The target is the viral A-type inclusion protein from Cytophagia.

Target sequence: MKHLFFFFAVSVLIVNQGCNNKAEHDHHETEVSSDANGALYDEVMKIHDEVMPKMNDLYKTKEALKKQIADTPNITEEKRKELEDKISKIEAASKSMMVWMREFNPPADSLGDVVVKEYLEDQLETVKKVKENILEVMPAEKN

Starting minibinder: MFEEVRKAAKEALENGSVDLKDAAYEIFRRNSDEYGDPDDDEADEAIEQIYLQLKVIIAELAQ

Predicted starting complex, target first:
């Protein structure tokens, strides 16, 4: 990855806040603490724990769709493709959670509270998006 | 099953010698009713998912 990744993170924080916030927020960075990072970690884990049982729900939904295709001997090509597209979307949502879990590796506390905070905030945003993707493909309750 | 995964993560951290892949396999086997009759690829993927859940929970508990 290019060195712009570091520049991008810094410029997003500073430029988007405007001049009103500049002086008030400089010493907020010195107030980042391990207690605050613990709370961020807890938020990330709350979402992880909410998603864990949904992974099994996605598996069951996928298996039911595969069975529907197998059990419909005169299925039209259009209906079969509709069901296969749903299966593909379920597989993509499940894969996004597995990728997130595989990549999740918080930095050591010894690297400093700011480094840990920035990682956890990024991961919280990422895992929220993973949860949204999963909810979009889950079967709806009754209408 | 997901409470079982969290319990297994605690035991692995406390014991220090648990093979997480074996733990994931045993959790999969004990909960096979939830997976129906998976083929080999489906079973491998389910076990990998459980293994990854164990890894994330262990990282939380060790912080």
């Amino acid at each position: 990855m290019k060195h712009l990744f570091f520049f991008f993170a810094v410029s997003v924080l500073i430029v988007n806040q405007g001049c009103n916030n500049k002086a008030e927020h400089d010493h907020h960075e010195t107030e980042v603490s391990s207690d605050a990072n613990g709370a961020l970690y807890d938020e990330v884990m709350k979402i992880h724990d909410e998603v864990m049982p949904k992974m099994n729900d996605l598996y069951k939904t996928k298996e039911a769709l595969k069975k529907q295709i197998a059990d419909t001997p005169n299925i039209t090509e259009e209906k079969r493709k509709e069901l296969e597209d749903k299966i593909s979307k379920i597989e993509a949502a499940s894969k996004s959670m597995m990728v997130w879990m595989r990549e999740f590796n918080p930095p050591a506390d010894s690297l400093g509270d700011v480094v840990v905070k920035e990682y956890l905030e990024d991961q919280l945003e990422t895992v929220k998006k993973v949860k949204e993707n999963i909810l979009e493909v889950m079967p709806a309750e009754k209408n | 099953m997901f409470e079982e995964v969290r319990k297994a993560a605690k035991e692995a951290l406390e014991n220090g010698s648990v093979d997480l892949k074996d733990a994931a396999y045993e959790i999969f086997r004990r909960n096979s009713d939830e997976y129906g009759d998976p083929d080999d690829d489906e079973a491998d993927e389910a076990i990998e998912q459980i293994y990854l859940q164990l890894k994330v929970i262990i990282a939380e508990l060790a912080q």

Nothing here has been measured: every structure and every change in binding is a model's prediction.

## Round 1: Positions 42 and 52

The binder first receives p.Glu42Lys and p.Leu52Val. Its Glu42 forms a salt bridge with target Lys66, close to Tyr59 and Glu63, while its Leu52 rests against target Met98, Met101 and Arg102.

Computed binding goes down sharply, and the starting design remains the baseline. The variant cannot be placed reliably on the target. Reversing a charge beside Lys66 and shortening a hydrophobic side chain could both contribute.

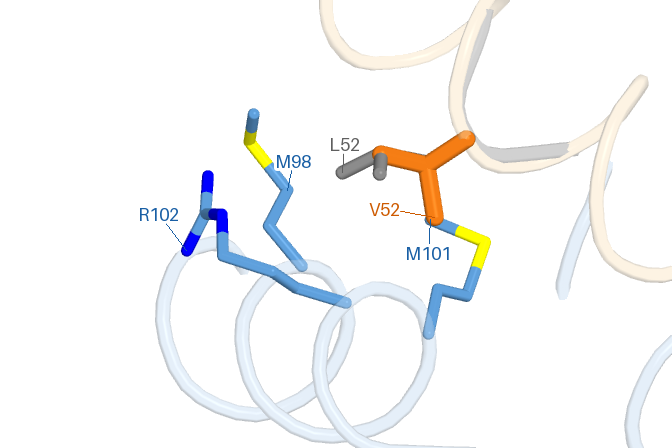
Close-up of p.Leu52Val overlaid on the earlier pose, with the old side chain gray, the new one orange, and target Met98, Met101 and Arg102 blue. Dashes in these pictures mark polar contacts in a single prediction; the text goes by what most predictions agree on, which may be fewer bonds.

## Round 2: Positions 35 and 53

Next come p.Tyr35Arg and p.Gln53Phe. Binder Tyr35 lies against target Tyr59 and makes a backbone hydrogen bond to it, and Gln53 touches target Met52.

This variant is expected to be a much weaker binder. No dependable pose emerges, so the cause could be the lost ring at 35, the added bulk at 53, or both.

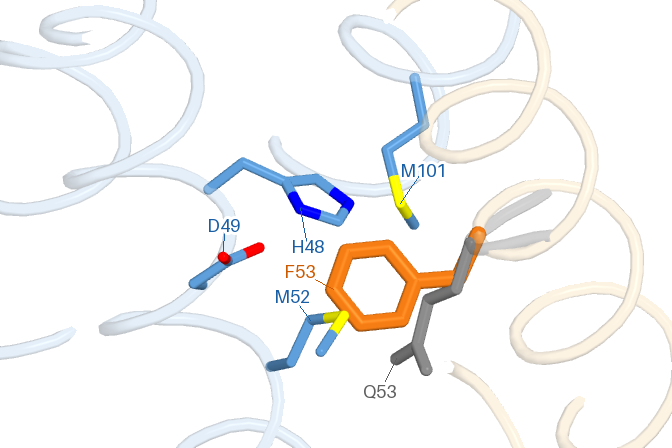
p.Gln53Phe overlaid on the earlier pose, near target His48, Met52 and Met101.

## Round 3: Positions 55 and 60

This round pairs p.Lys55Arg with p.Glu60Tyr on the binder's third helix. Lys55 hydrogen-bonds to the backbone of target Arg102. Glu60 touches target Tyr41 and Met45, close to the negatively charged Asp42.

Computed binding goes up substantially, and both mutations enter the baseline. The binder repositions, with Arg55 only grazing target Arg102. Tyr60 meets target Tyr41, Asp42 and Met45 and hydrogen-bonds to Asp42. Trading charge repulsion for a hydrogen bond plausibly helps, though neither mutation is tested alone.

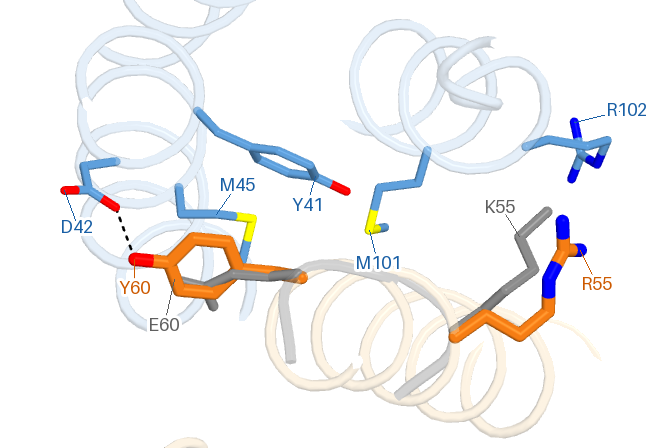
p.Glu60Tyr and p.Lys55Arg with target Tyr41, Asp42, Met45 and Arg102.

## Round 4: Positions 42 and 52

The mutations are p.Glu42His and p.Leu52Phe. In the baseline, Glu42 pairs with target Lys66, and Leu52 sits among target Met98, Met101 and Arg102.

The prediction is a far weaker binder, with no trustworthy placement. Histidine is probably a poor partner for lysine, and a rigid ring may not fit where leucine does.

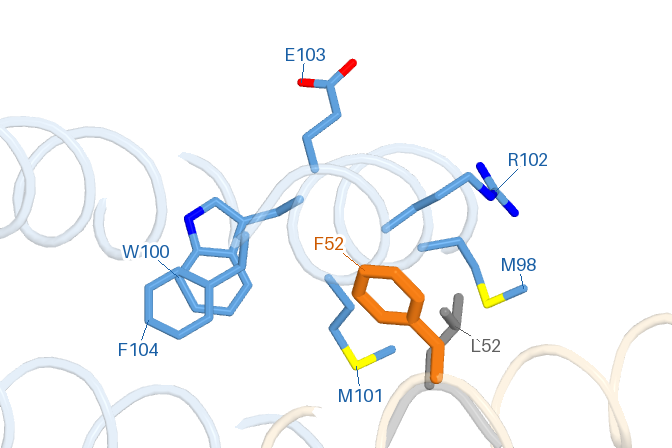
p.Leu52Phe superimposed on the earlier pose, beside target Met98, Met101 and Arg102.

## Round 5: Positions 42 and 63

Two aromatics arrive with p.Glu42Trp and p.Gln63Phe. Glu42 bridges to target Lys66, and the binder's terminal Gln63 touches target Tyr41.

Computed binding goes down. In an altered pose, Trp42 meets target Tyr59, and Phe63 reaches target Asn37, Tyr41 and Val116. These contacts apparently fail to repay the loss of the salt bridge and of binder Tyr35's hold on target Tyr59.

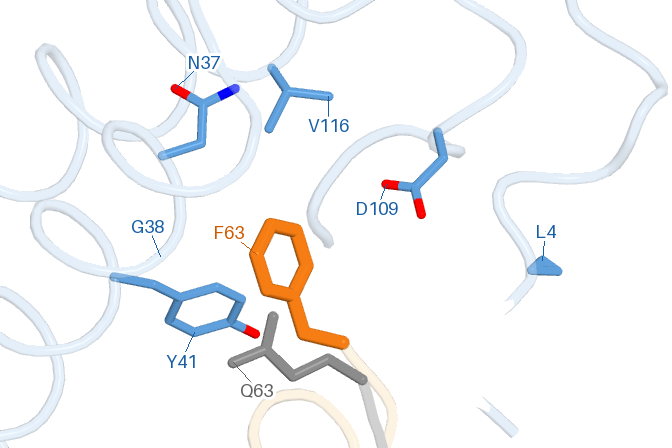
p.Gln63Phe with target Asn37, Tyr41 and Val116.

## Round 6: Positions 48 and 52

Here p.Glu48Arg accompanies p.Leu52Gln. Both original residues touch target Met98, and Leu52 also contacts target Met101 and Arg102.

Computed binding drops steeply, leaving the binder's position uncertain. Glutamine would put a polar group against two methionines, and the new arginine may repel target Arg102.

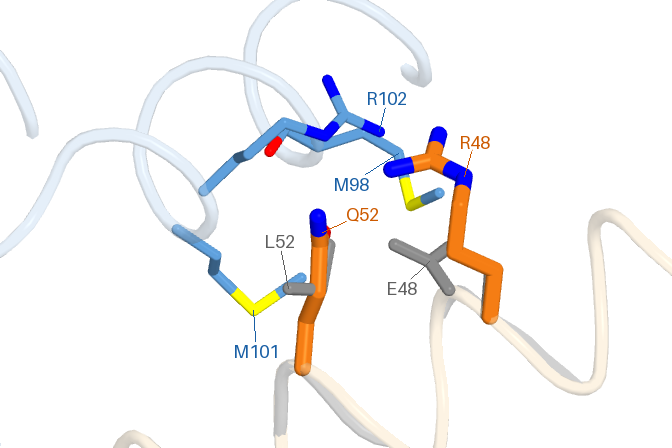
p.Leu52Gln and p.Glu48Arg overlaid on the earlier pose, with target Met98, Met101 and Arg102.

## Round 7: Positions 56 and 61

Now the binder takes p.Val56Tyr and p.Leu61Tyr. Val56 nestles among target Met45, His48, Met101 and Phe104, whereas Leu61 has no consistent partner on the target.

A much weaker binder is expected. Tyr56 gains target Trp100 but loses Met101, Tyr61 brushes target Met45, and the binder moves. The ring may be too large for valine's place.

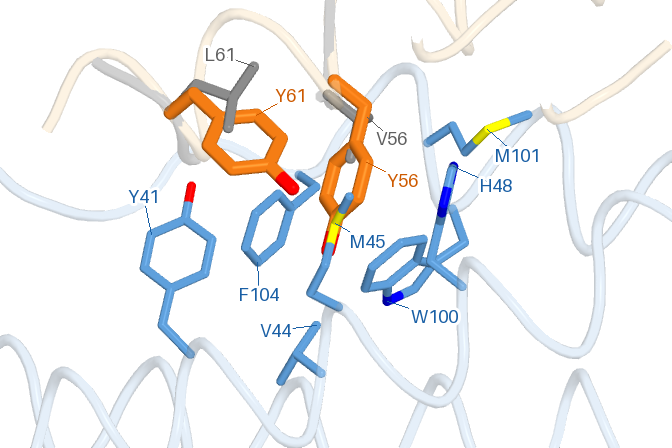
p.Val56Tyr and p.Leu61Tyr with target Met45, His48, Trp100 and Phe104.

## Round 8: Positions 34 and 56

This pair is p.Glu34Thr and p.Val56Gln. Glu34 skims target Asn56, Tyr59 and Lys60, while Val56 occupies the largely hydrophobic patch around target Met45 and Phe104.

Computed binding falls. The binder settles differently, with Thr34 against target Lys60 and Gln56 reaching target Trp100 and hydrogen-bonding to His48. That bond may not cover the cost of burying a polar amide.

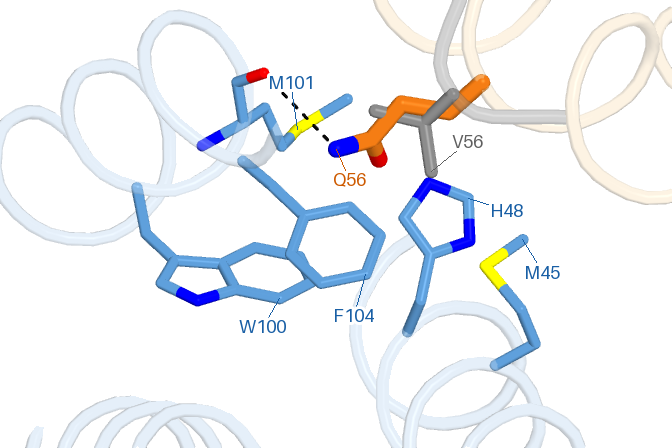
p.Val56Gln amid target Met45, His48, Trp100, Met101 and Phe104.

## Round 9: Positions 49 and 53

Two binder glutamines change through p.Gln49Met and p.Gln53Asp. Gln49 contacts target Met55 and Met98, and Gln53 contacts target Met52 and Met101.

The result is expected to be a stronger binder and becomes the baseline. Met49 lies against target Met52, Met55 and Met98, while Asp53 keeps target Met52 and hydrogen-bonds to His48. Binder Tyr35 also gains a hydrogen bond to target Asn56. A flexible, greasy side chain likely suits the methionine cluster, and a short polar one the histidine, but their contributions cannot be separated.

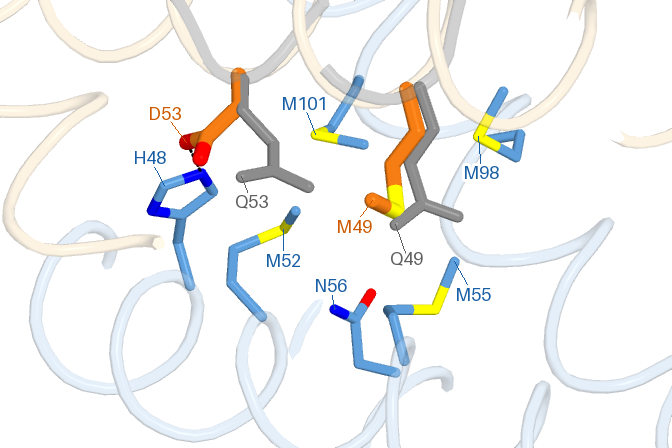
p.Gln49Met and p.Gln53Asp with target His48, Met52, Met55 and Met98.

## Round 10: Positions 48 and 60

The next mutations are p.Glu48Ile and p.Tyr60Phe. Glu48 touches target Met98 and forms a salt bridge with Arg102. Tyr60 hydrogen-bonds to target Asp42 and has a backbone hydrogen bond with Tyr41.

Computed binding declines. Ile48 retains target Met98, and Phe60 meets target Tyr41, Val44, Met45 and Phe104. The salt bridge and those hydrogen bonds vanish, suggesting that hydrophobic contact alone does not replace them.

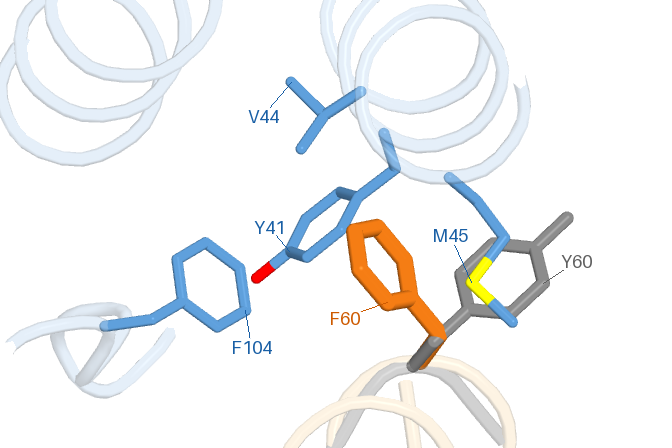
p.Tyr60Phe with target Tyr41, Val44, Met45 and Phe104, the old binder overlaid on the new pose.

## Round 11: Positions 53 and 56

This variant carries p.Asp53Ser and p.Val56Ile. Asp53 hydrogen-bonds to target His48, and Val56 contacts target Met45, His48, Met101 and Phe104.

Computed binding is essentially unchanged, so the baseline stays. Ser53 preserves the hydrogen bond, and Ile56 keeps valine's neighbors. Each seems able to do its predecessor's job.

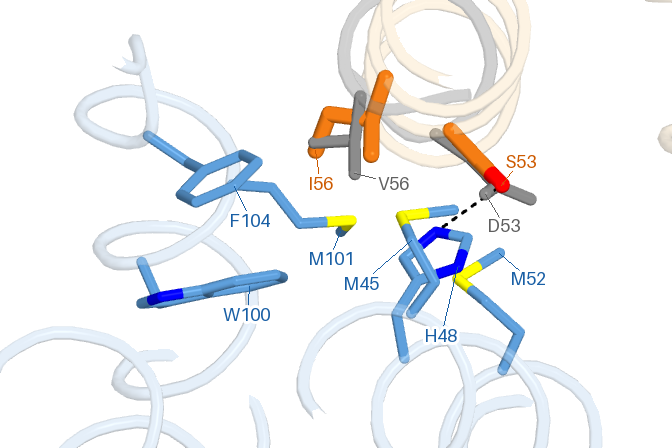
p.Val56Ile and p.Asp53Ser with target Met45, His48, Met52 and Phe104.

## Round 12: Positions 34 and 35

The binder's second helix receives p.Glu34Leu and p.Tyr35Gln. Glu34 makes only glancing contact, while Tyr35 lies against target Asn56 and Tyr59, with hydrogen bonds to both.

The model expects a weaker binder. The pose changes, and neither new residue holds on to the target. Losing the tyrosine plausibly loosens this helix's attachment.

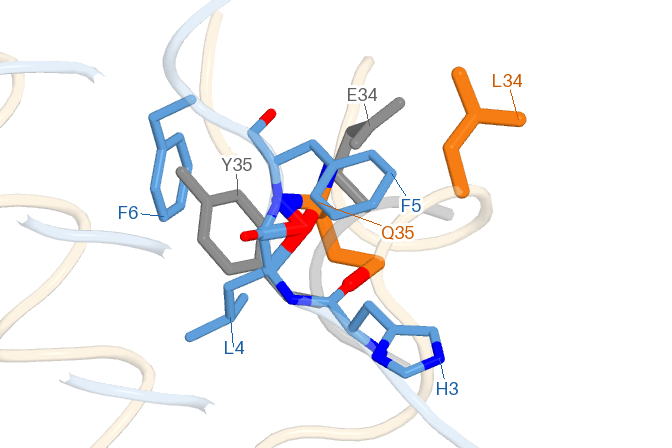
p.Tyr35Gln and p.Glu34Leu with target His3, Leu4, Phe5 and Phe6, the old binder overlaid on the new pose.

## Round 13: Positions 38 and 59

Here p.Pro38Asp joins p.Ala59Gly. Pro38, in a binder loop, brushes target Tyr59, and Ala59, in the third helix, grazes target Tyr41.

Computed binding goes down. Asp38 finds no lasting partner, Gly59 still grazes target Tyr41, and binder Tyr35 loses its hydrogen bond to target Asn56. The mutated residues' contacts explain little, though both changes could make the backbone floppier.

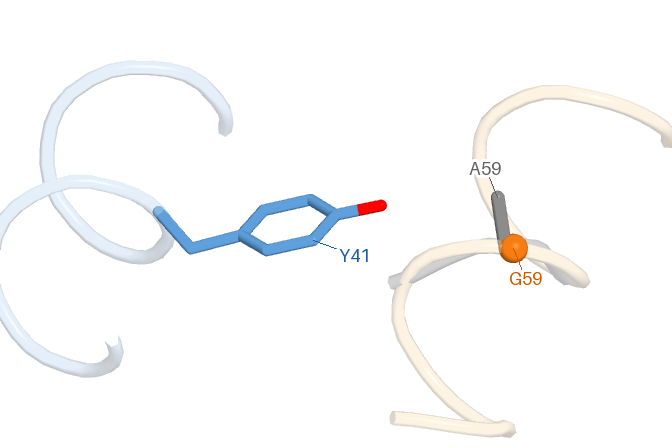
p.Ala59Gly beside target Tyr41.

## Round 14: Positions 48 and 56

This round combines p.Glu48Asn and p.Val56Phe. Glu48 pairs with target Arg102, and Val56 sits among target Met45, His48, Met101 and Phe104.

The variant is expected to bind more weakly. Asn48 keeps target Met98 but has no salt bridge, while Phe56 exchanges target Met101 for Val44 and Trp100. Lost charge and excess bulk are both possible causes.

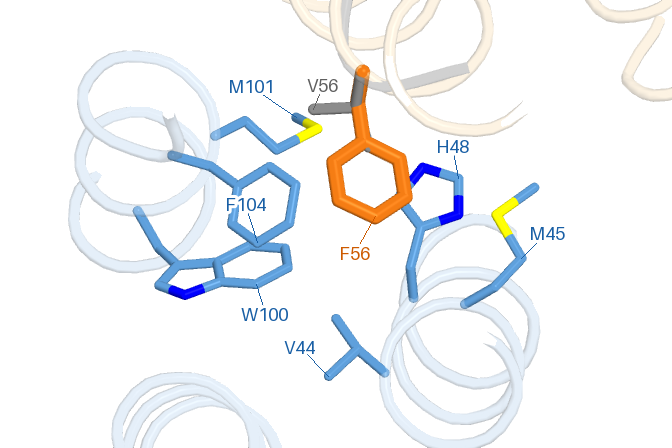
p.Val56Phe with target Val44, His48, Trp100 and Phe104, the old binder superimposed on the new pose.

## Round 15: Positions 2 and 60

Next are p.Phe2Trp and p.Tyr60Met. Phe2, on the binder's first helix, touches target Met52, Pro53 and Asn56. Tyr60 engages target Tyr41, Asp42 and Met45.

Computed binding decreases. Trp2 adds hydrogen bonds to target Asn56 and the Met52 backbone, but binder Tyr35 loses its own bond to Asn56. Met60 keeps hydrophobic contacts without tyrosine's hydrogen bonds. The losses seem to outweigh the gains.

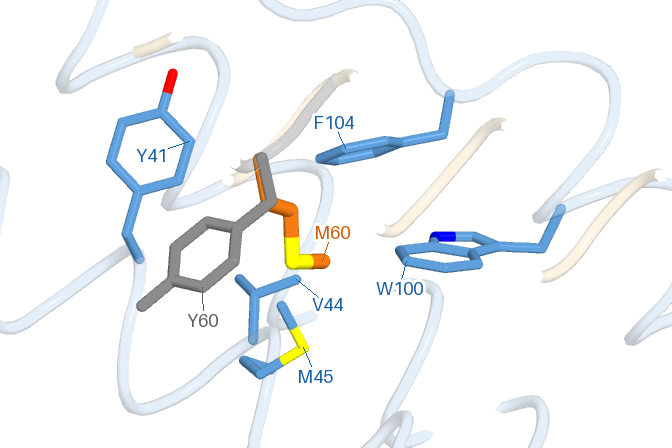
p.Tyr60Met with target Tyr41, Val44, Met45 and Phe104, the old binder overlaid on the new pose.

## Round 16: Positions 34 and 53

Two earlier mutations meet: p.Glu34Leu and p.Asp53Ser. Glu34 skims target Asn56, Tyr59 and Lys60, and Asp53 bonds to target His48.

Computed binding holds about level, and neither mutation is kept. Leu34 stays peripheral, while Ser53 again supplies the hydrogen bond. Tolerance of Leu34 here points to p.Tyr35Gln as the likelier problem in round 12.

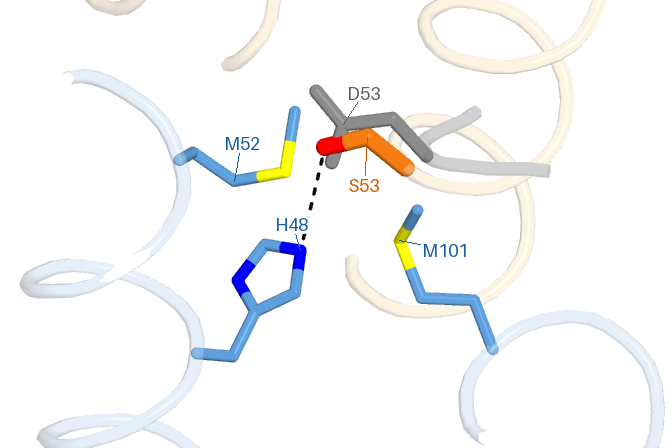
p.Asp53Ser with target His48, Met52 and Met101.

## Round 17: Positions 56 and 60

The third helix takes p.Val56Pro and p.Tyr60Phe. Val56 contacts target Met45, His48, Met101 and Phe104, and Tyr60 hydrogen-bonds to target Asp42.

Computed binding plunges. Pro56 retains only target Phe104, and Phe60 keeps tyrosine's neighbors without its hydrogen bonds. Proline also tends to disrupt helices, which may explain why the drop exceeds that of round 10, where Phe60 also appears.

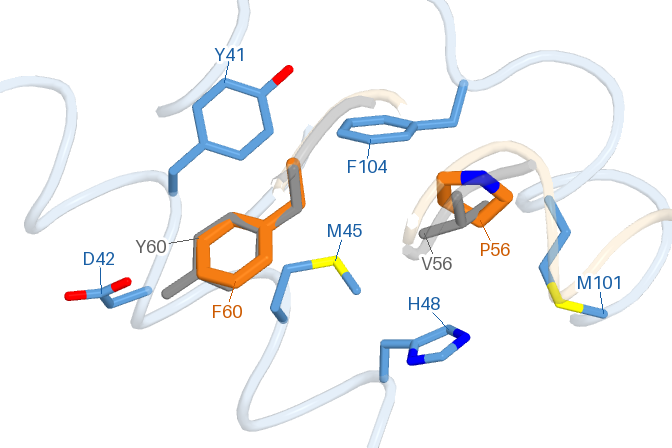
p.Tyr60Phe and p.Val56Pro with target Tyr41, Asp42, Met45 and Phe104.

## Round 18: Positions 53 and 63

This variant has p.Asp53Ile and p.Gln63Leu. Asp53 bonds to target His48 and touches Met52, while Gln63 rests on target Tyr41.

It is expected to be a far weaker binder. Leu63 keeps target Tyr41, and Ile53 touches target Met52 and Met101 but cannot hydrogen-bond to His48. Since serine keeps that bond and is tolerated, its loss is a reasonable suspect.

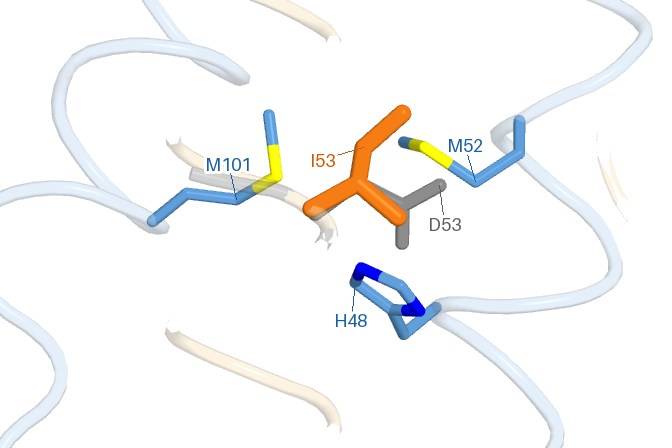
p.Asp53Ile beside target His48, Met52 and Met101.

## Round 19: Positions 35 and 59

The mutations here are p.Tyr35Ile and p.Ala59Thr. Tyr35 contacts and hydrogen-bonds with target Asn56 and Tyr59, and Ala59 lightly touches target Tyr41.

Computed binding goes down. Ile35 still meets target Tyr59 but makes neither hydrogen bond, and Thr59 reaches target Pro106. Isoleucine probably replaces only part of what tyrosine offers, and both new residues are less favorable in a helix than alanine.

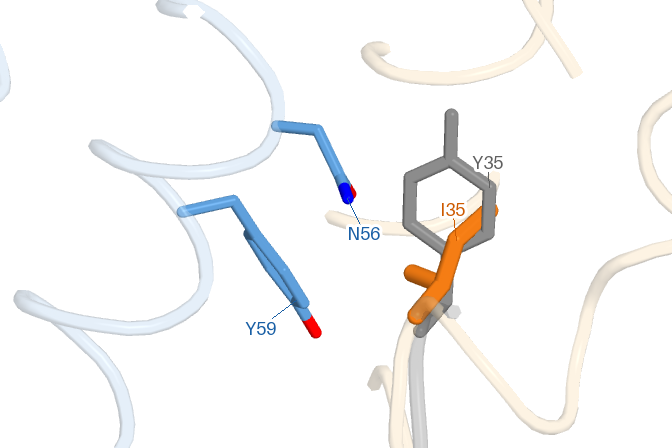
p.Tyr35Ile with target Asn56 and Tyr59.

## The resulting design

The best design comes from round 9 and carries p.Gln49Met, p.Gln53Asp, p.Lys55Arg and p.Glu60Tyr. It is expected to be a much stronger binder than the starting design, and its interface is modelled with confidence.

Final sequence: MFEEVRKAAKEALENGSVDLKDAAYEIFRRNSDEYGDPDDDEADEAIEMIYLDLRVIIAYLAQ

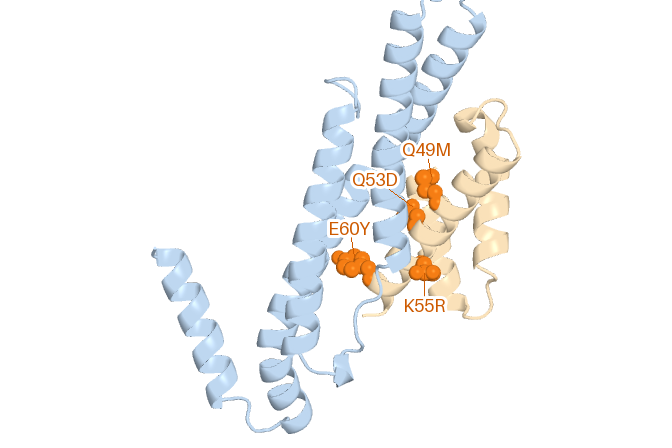
The whole final complex, with the target pale blue, the binder pale orange and the side chains that differ from the start as orange spheres.

## What this target wants

Because mutations come in pairs, preferences at single positions are inferences. The predictions favor a third helix that presents fitted hydrophobic side chains to the target's methionine-rich surface: methionine at binder position 49, leucine at 52, and valine or isoleucine at 56. Every variant that replaces Leu52 loses a reliable pose, and those with an aromatic, glutamine or proline at 56 all have lower computed binding.

Around that core, the predictions favor specific polar partners: aspartate or serine at 53 for target His48, tyrosine at 60 for target Tyr41 and Asp42, and tyrosine at 35 for target Asn56 and Tyr59. Binder Glu42 and Glu48 supply salt bridges to target Lys66 and Arg102, and binder Phe2, Arg55 and Gln63 add further contacts. Position 34 appears more forgiving.

The predictions argue against giving up these hydrogen bonds and salt bridges for extra hydrophobic surface, placing a negative charge beside target Asp42, or putting proline or glycine into the third helix.